# A helical minibinder on the surface of MarR

The target was the regulatory protein MarR from Desulfovibrionaceae. The surface covered by the binder consisted of a helical face, where lysines and an arginine lay among small polar and aliphatic side chains, and a neighbouring pair of strands joined by a loop. All structures and binding effects described here came from computational prediction, and none was measured in a laboratory.

Target sequence: MNKNIDTRIPDRDVVEFEHLMESLFQCCRERLQYQSERFELPDAELRCLLLFEGERYLTAKGLAYRLNVAKSRVTKLVSALVRRGLLASLPDPADSRVKLLSLTPEGGRLIGEIARFRFEAHQAVLAWFNPEQRAELLHSLSLLSRHMKSVRDLMA

Starting sequence of the 89-residue minibinder: SKEADAEFFLLLLQLLDTEDKEEKKELIDQMLDIAKEYGKDWAEDYLEELKEEQSEEALDALVDAMWDNEDFDFVEAIAAAAEEDAENQ

The predicted pose of the binder on its target:
């Protein structure tokens, strides 16, 4: 079936791949900055808030893990979001020492606005492609994402 | 009290943003005064260790103890302080 042979990758393809990846990352950073400015939230707070999308509750430990940051940084992020009226806490019924964090109604409305903005932005990008181009793009990106995760895991 | 809880937490936030070792000691001393006056026994040993060493590990231990404290809910303290500021606007 598949041969285990050395399929040489041309240097020019590697260089082009590097340039394209950097260009895409730059575009993503610029869009994230637009979101931060539009919704008047620093990027770190916005990323923290977005972790609650589809989640009823998270703990401080869960946030630290998902954000890959120290609990002291989570403390600062949560305090900022609570001060803005976007997060609230309640004790875990199973263990009153554990604080469950959740979106307030205003936090939920803001998440919804951000989700709509993000959806419209992605829709606008995809509109530059015809249906065949979109299908090919999504397939290639899916493969790329999977392979990049595999290489990252091998290098860890 | 809620007032003491809010003050304690605001000092903690300042401590997290401070890099100067002498300013840290002053903030820690203020937190210790509140802890002793208002019965926050859970915090005293952590704060004394943090004052002595000022290590990331000592800070993490204090933060962990705060999050896990049944009697001190800093999230409620911040929410109350924010609500009070809005009422005074």
């Amino acid at each position: 079936m598949n041969k285990n042979i050395d399929t040489r990758i041309p240097d020019r393809d590697v260089v082009e791949f590097e340039h394209l990846m950097e260009s895409l990352f730059q575009c993503c950073r610029e869009r994230l900055q637009y979101q931060s400015e539009r919704f008047e939230l620093p990027d770190a707070e916005l990323r923290c808030l977005l972790l609650f999308e589809g989640e009823r509750y998270l703990t401080a430990k869960g946030l630290a893990y998902r954000l890959n940051v120290a609990k002291s940084r989570v403390t600062k992020l949560v305090s900022a979001l609570v001060r803005r009226g976007l997060l609230a806490s309640l004790p875990d019924p199973a263990d009153s020492r554990v604080k469950l964090l959740s979106l307030t109604p205003e936090g939920g409305r803001l998440i919804g606005e951000i989700a709509r903005f993000r959806f419209e932005a992605h829709q606008a990008v995809l509109a530059w492609f015809n249906p065949e181009q979109r299908a090919e793009l999504l397939h290639s990106l899916s493969l790329l994402s999977r392979h990049m995760k595999s290489v990252r895991d091998l290098m860890a | 009290s809620k007032e003491a809880d809010a003050e304690f937490f605001l000092l903690l936030l300042q401590l997290l943003d401070t890099e100067d070792k002498e300013e840290k000691k002053e903030l820690i001393d203020q937190m210790l005064d509140i802890a002793k006056e208002y019965g926050k026994d859970w915090a005293e040993d952590y704060l004394e260790e943090l004052k002595e060493e000022q290590s990331e590990e000592a800070l993490d231990a204090l933060v962990d103890a705060m999050w896990d404290n049944e009697d001190f809910d800093f999230v409620e303290a911040i929410a109350a302080a924010a609500e009070e500021d809005a009422e005074n606007q």

The binder met this surface with helices 1, 4 and 5 and the loop between the latter two. Each mutant was made from, and compared with, the best design up to that point, called the parent sequence.

## The loop beside the target's strands

The first mutant carried Asp68Ile, at a binder loop residue that only grazed target Arg97. The result was a large predicted loss. The mutant could not be placed on the target with confidence, and so faint an original contact hardly explained this. Aspartate may have supported the loop's shape or suited the positively charged surroundings in a way isoleucine could not.

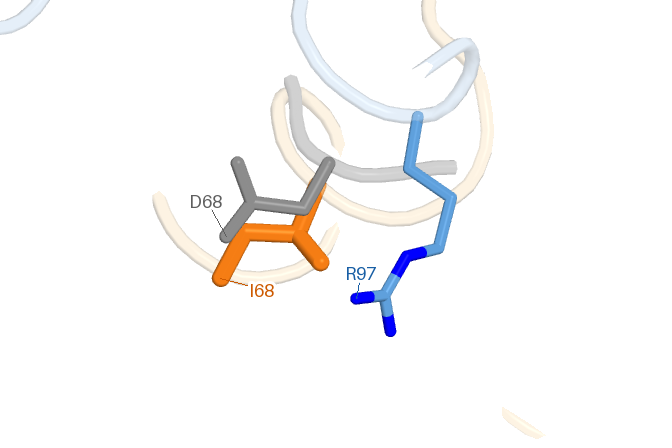
Asp68Ile beside target Arg97, with the old side chain in gray, the new one in orange and target residues in blue. Throughout, dashed lines are the polar contacts of just the one model drawn; the text counts only contacts that most of the models share.

Asp73Glu lengthened a residue in the same loop that rested against target Lys99. Predicted binding was much weaker, and no reliable binding pose emerged. Since the charge was preserved, the extra methylene group presumably put the carboxylate where the loop could not use it.

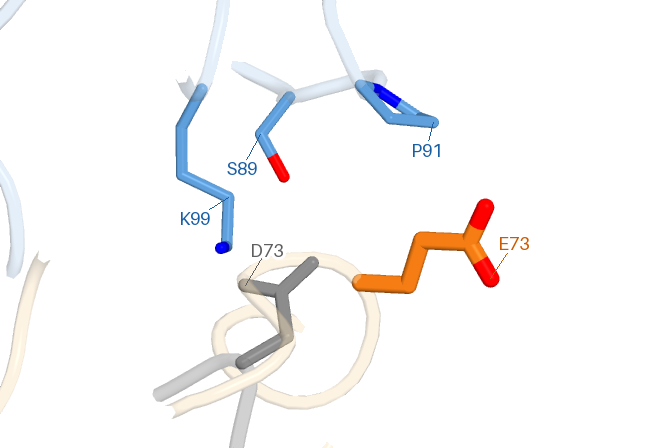
Asp73Glu, laid onto the parent's pose, with target Ser89, Pro91 and Lys99.

Asp73Gln offered a neutral amide in place of the same aspartate beside target Lys99. This mutant came out behind in the prediction, again without a dependable pose. It fell less far than the glutamate mutant, so negative charge alone did not appear to be what the position needed.

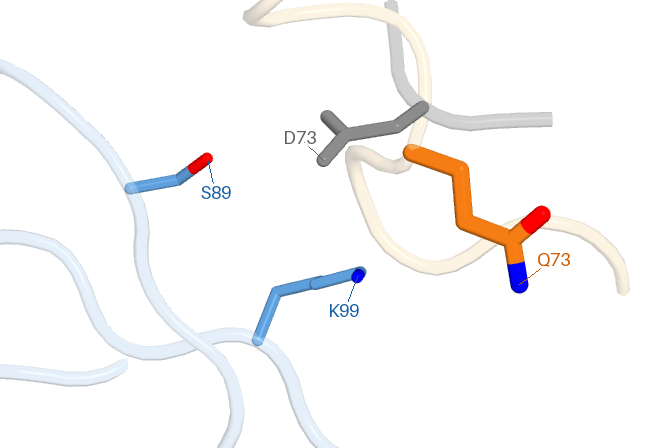
Asp73Gln with target Ser89 and Lys99.

## The edges of the helical face

In binder helix 1, Asp17His replaced the partner in a salt bridge with target Lys76. The change was predicted to weaken binding. Histidine merely leaned against the lysine, binder Trp67 shifted among its neighbours, and binder Glu70 lost its hold on target Ser96. A largely uncharged ring was probably a poor substitute for a carboxylate.

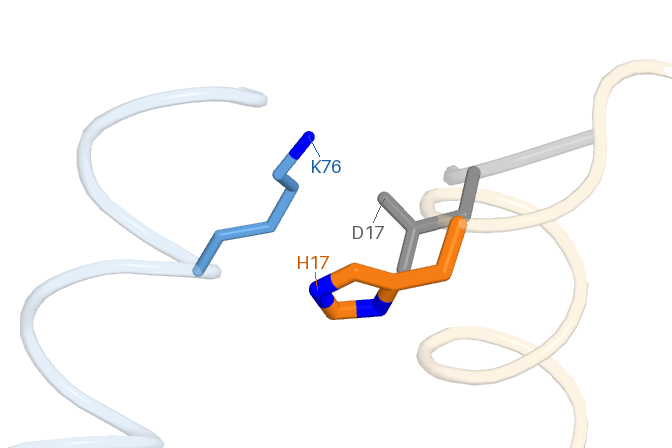
Asp17His with target Lys76.

Val75Ala shortened a residue in binder helix 5 that nestled against target Val82 and Ser89. The mutant underperformed in silico. Alanine only brushed Ser89 and no longer reached Val82, and a new salt bridge from binder Asp85 to target Arg83 evidently did not compensate. Valine's branches likely filled space that a lone methyl group left open.

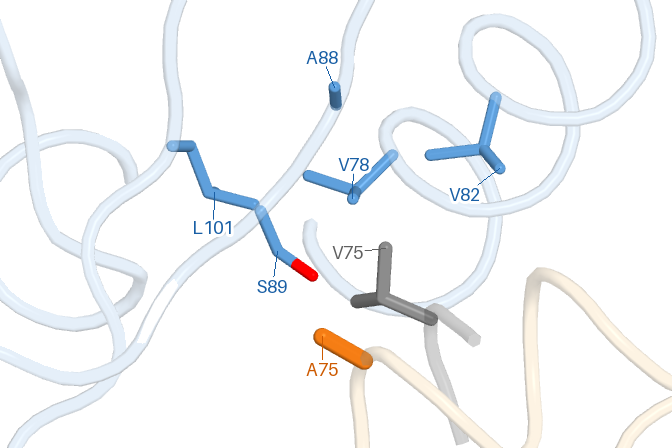
Val75Ala with target Val78, Val82, Ala88, Ser89 and Leu101.

Val63Asn put a polar group in binder helix 4, where valine lay against target Lys71 and Ser72. Predicted binding was essentially unchanged. Asparagine kept the contact with Ser72 and formed a hydrogen bond to target Thr75, while binder Trp67 picked up contact with Lys71. These gains may have offset the lost valine packing.

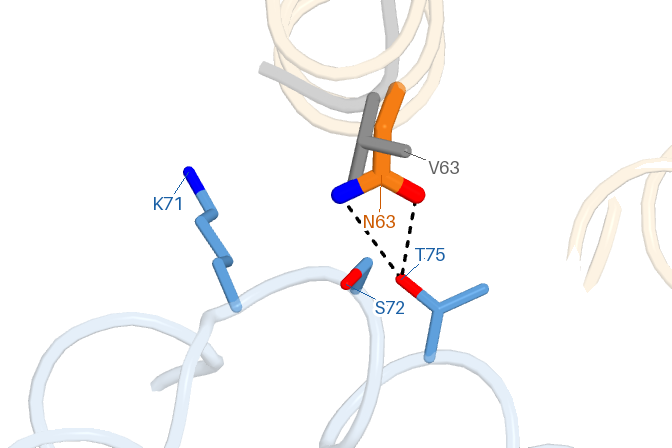
Val63Asn with target Lys71, Ser72 and Thr75.

Phe9Leu altered a residue in binder helix 1 that had no consistent contact with the target. The mutant came out level with the parent sequence in the prediction and was not retained. Leucine made no lasting contact either, and although binder Leu16 drew away from target Thr75, either hydrophobic residue seemed adequate here.

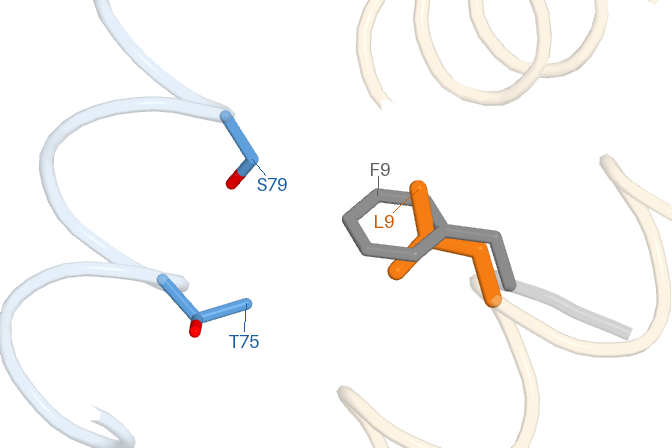
Phe9Leu with target Thr75 and Ser79.

## The loop and the flank of helix 4

Asp73Ser placed a small hydroxyl side chain at the binder loop position adjoining target Lys99. It brought a predicted loss and left the binding pose uncertain. A longer acid, an amide and a small alcohol had now all fallen short, suggesting that aspartate's short reach and charge mattered together, perhaps in shaping the loop.

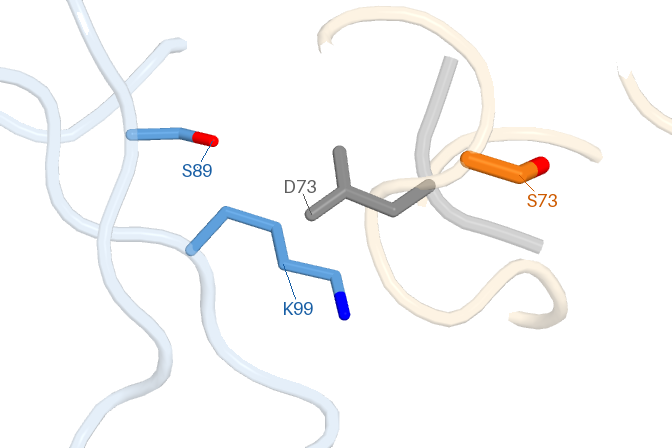
Asp73Ser with target Ser89 and Lys99.

Asn69Gln extended a binder loop residue that was joined to target Lys99 by a backbone hydrogen bond. The mutant outperformed in silico and became the parent sequence. Glutamine preserved that bond. Elsewhere, binder Leu16 traded target Thr75 for Ser72, while binder Phe74 and Ile78 lost contact with target Thr75 and Ser79, respectively. These shifts gave no clear reason for the gain.

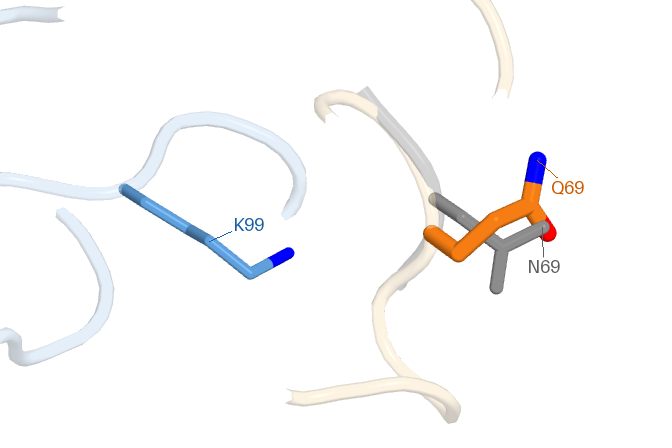
Asn69Gln with target Lys99.

The next mutant combined Lys40Met, at a binder loop position with no regular target contact, and Val63Ile, at the site against target Lys71 and Ser72. Together they gave a predicted gain, and both were carried forward. Met40 stayed clear of the target, and Ile63 touched the same residues as valine had. Isoleucine may have fitted more snugly along the hydrocarbon stem of Lys71, but neither change was tested alone, so neither could be given the credit.

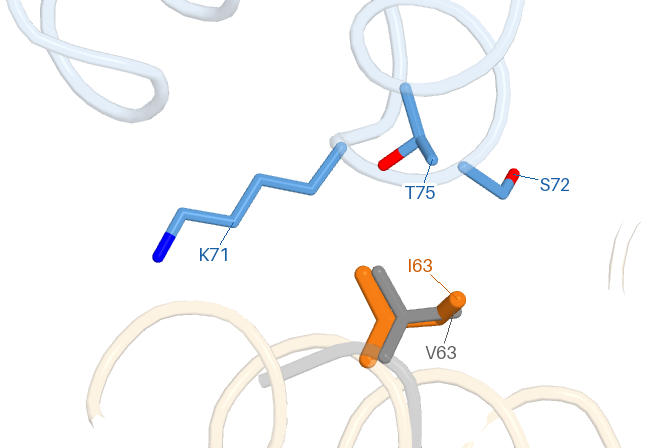
Val63Ile with target Lys71, Ser72 and Thr75.

## Helices 1 and 5 across the helical face

Asp17Asn kept the approximate shape of the binder residue that formed a salt bridge with target Lys76, but removed its charge. Predicted binding was weaker. Asparagine still made a hydrogen bond to the lysine, while binder Leu16 lost target Ser72 and binder Trp67 lost a backbone hydrogen bond to target Lys99. Taken with the histidine mutant, this pointed to the negative charge as the valuable feature.

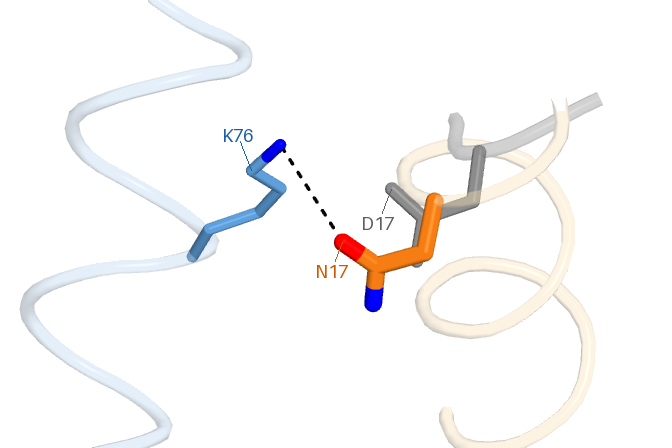
Asp17Asn with target Lys76.

Phe72Leu and Ile78Ala were introduced together. Binder Phe72, in the loop, had a backbone hydrogen bond to target Lys99, and binder Ile78, in helix 5, sat against target Val82 and Arg83. The pair came out far behind in the prediction, with no trustworthy placement on the target. Both changes removed hydrophobic bulk, possibly loosening the loop or hollowing the interface, but their effects could not be separated.

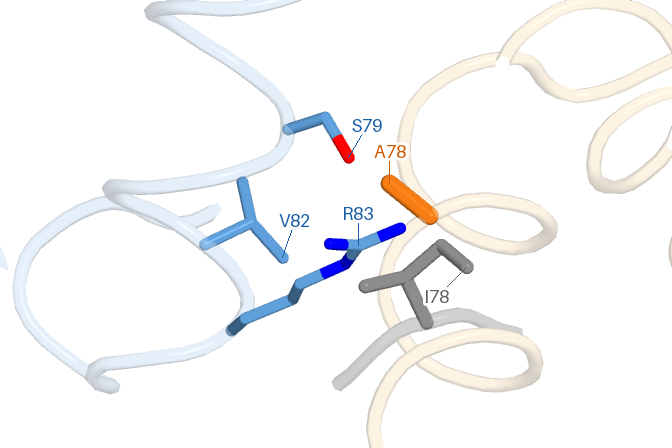
Ile78Ala with target Ser79, Val82 and Arg83.

Leu16Glu introduced an acid into binder helix 1, where leucine lay against target Ser72 and Lys76. It was predicted to weaken binding severely, and the complex had no well-defined pose. Despite the nearby lysine, this position probably required a nonpolar surface, since a carboxylate enclosed in an interface pays heavily for shedding its water.

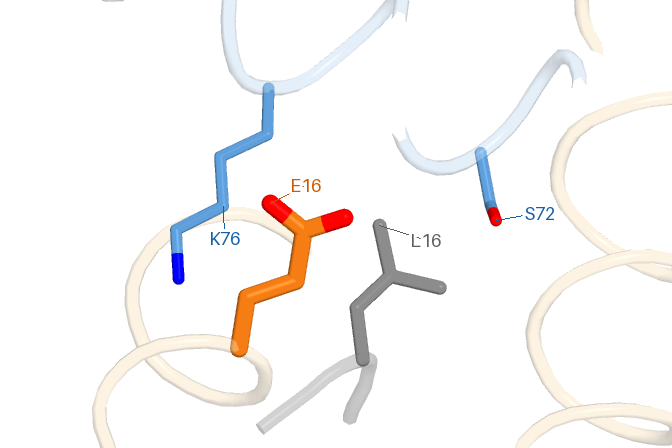
Leu16Glu with target Ser72 and Lys76.

One turn away, Leu13Lys replaced a binder leucine that touched target Lys76 and Ser79. A large predicted loss followed. The new lysine lay close to the like-charged target Arg83, and the backbone hydrogen bonds from binder Trp67 and Phe72 to target Lys99 disappeared. Repulsion and the loss of leucine's packing likely outweighed the contacts gained elsewhere.

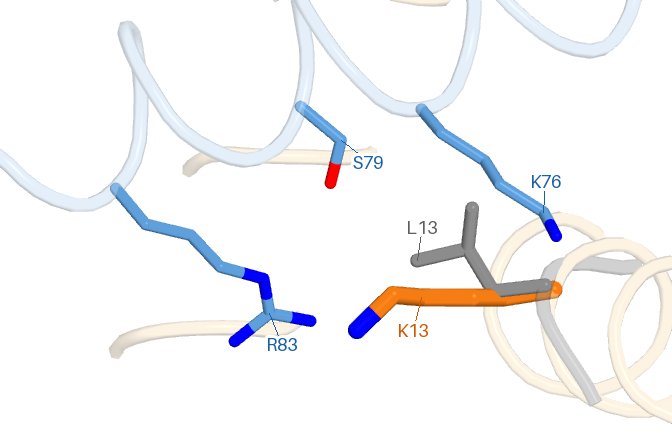
Leu13Lys with target Lys76, Ser79 and Arg83.

## The loop backbone and helix 1

Gln69Asn restored the original residue at the binder loop position whose backbone hydrogen bond engaged target Lys99. Predicted binding was stronger, and this mutant became the parent sequence. Asparagine kept that bond and added a backbone-to-backbone hydrogen bond with target Arg97. Binder Asp60 and Asp64 settled against target Lys71 and binder Leu16 regained target Thr75, though binder Leu13 and Trp67 gave up some contacts.

The opposite change had also been favored earlier, before Met40 and Ile63 were present. The preference may therefore have depended on the rest of the sequence, or partly reflected variability in the predictions.

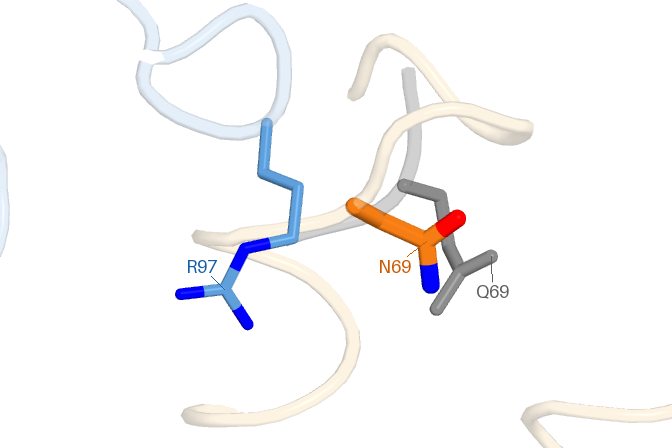
Gln69Asn with target Arg97.

Leu16Lys was paired with Gln54Asp. Binder Leu16 now lay across target Ser72, Thr75 and Lys76, whereas binder Gln54, in a loop, had no persistent target contact. This mutant underperformed by a wide margin in silico, and its position on the target was unresolved. A charge at position 16 was the likelier cause, given the earlier glutamate mutant, but a contribution from Asp54 could not be excluded.

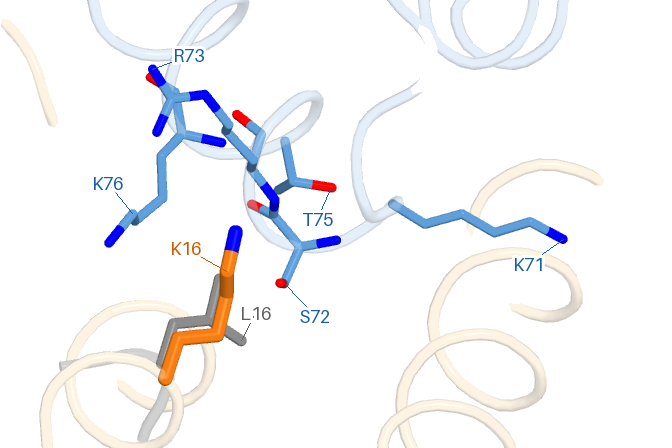
Leu16Lys, laid onto the parent's pose, with target Lys71, Ser72, Arg73, Thr75 and Lys76.

## The interface as a whole

The best design was the Gln69Asn mutant, which differed from the start only by Lys40Met and Val63Ile. Its predicted binding was much stronger than that of the starting design, and its interface was modelled with confidence.

Final sequence: SKEADAEFFLLLLQLLDTEDKEEKKELIDQMLDIAKEYGMDWAEDYLEELKEEQSEEALDALIDAMWDNEDFDFVEAIAAAAEEDAENQ

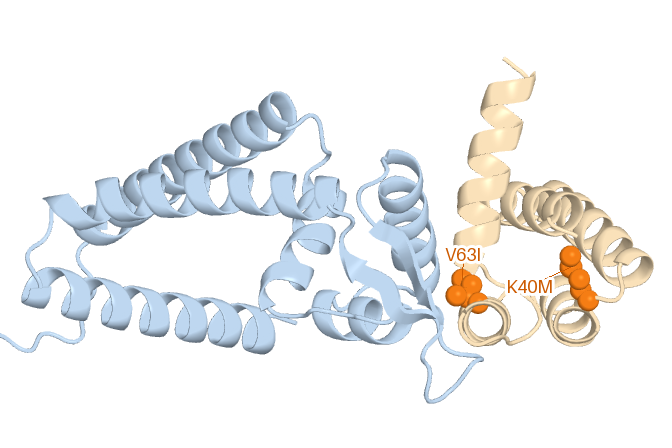
The final complex, with the target in pale blue, the binder in pale orange and the side chains that differ from the start as orange spheres.

On the helical face, the predictions favored nonpolar side chains bordered by acids. Binder Leu16 covered target Ser72, Thr75 and Lys76, while binder Val75 and Ile78 met target Val82. Binder Trp67, never varied, lay among target Ala60, Lys61, Lys71 and Val74 and hydrogen-bonded to Thr75. Binder Asp17, Asp64 and Asp68 formed salt bridges with target Lys76, Lys71 and Lys61, respectively. Binder position 63 tolerated asparagine, although the best design held isoleucine there, together with Met40.

Beside the strands, the predictions favored a binder loop that retained Asp68 and Asp73, with position 69 making backbone hydrogen bonds to target Arg97 and Lys99. They disfavored a charge at binder position 16, lysine at 13, neutral replacements for Asp17, isoleucine at 68 and even a conservative substitute for Asp73. Trimming hydrophobic side chains, at Val75 alone or at Phe72 and Ile78 together, was likewise predicted to weaken binding.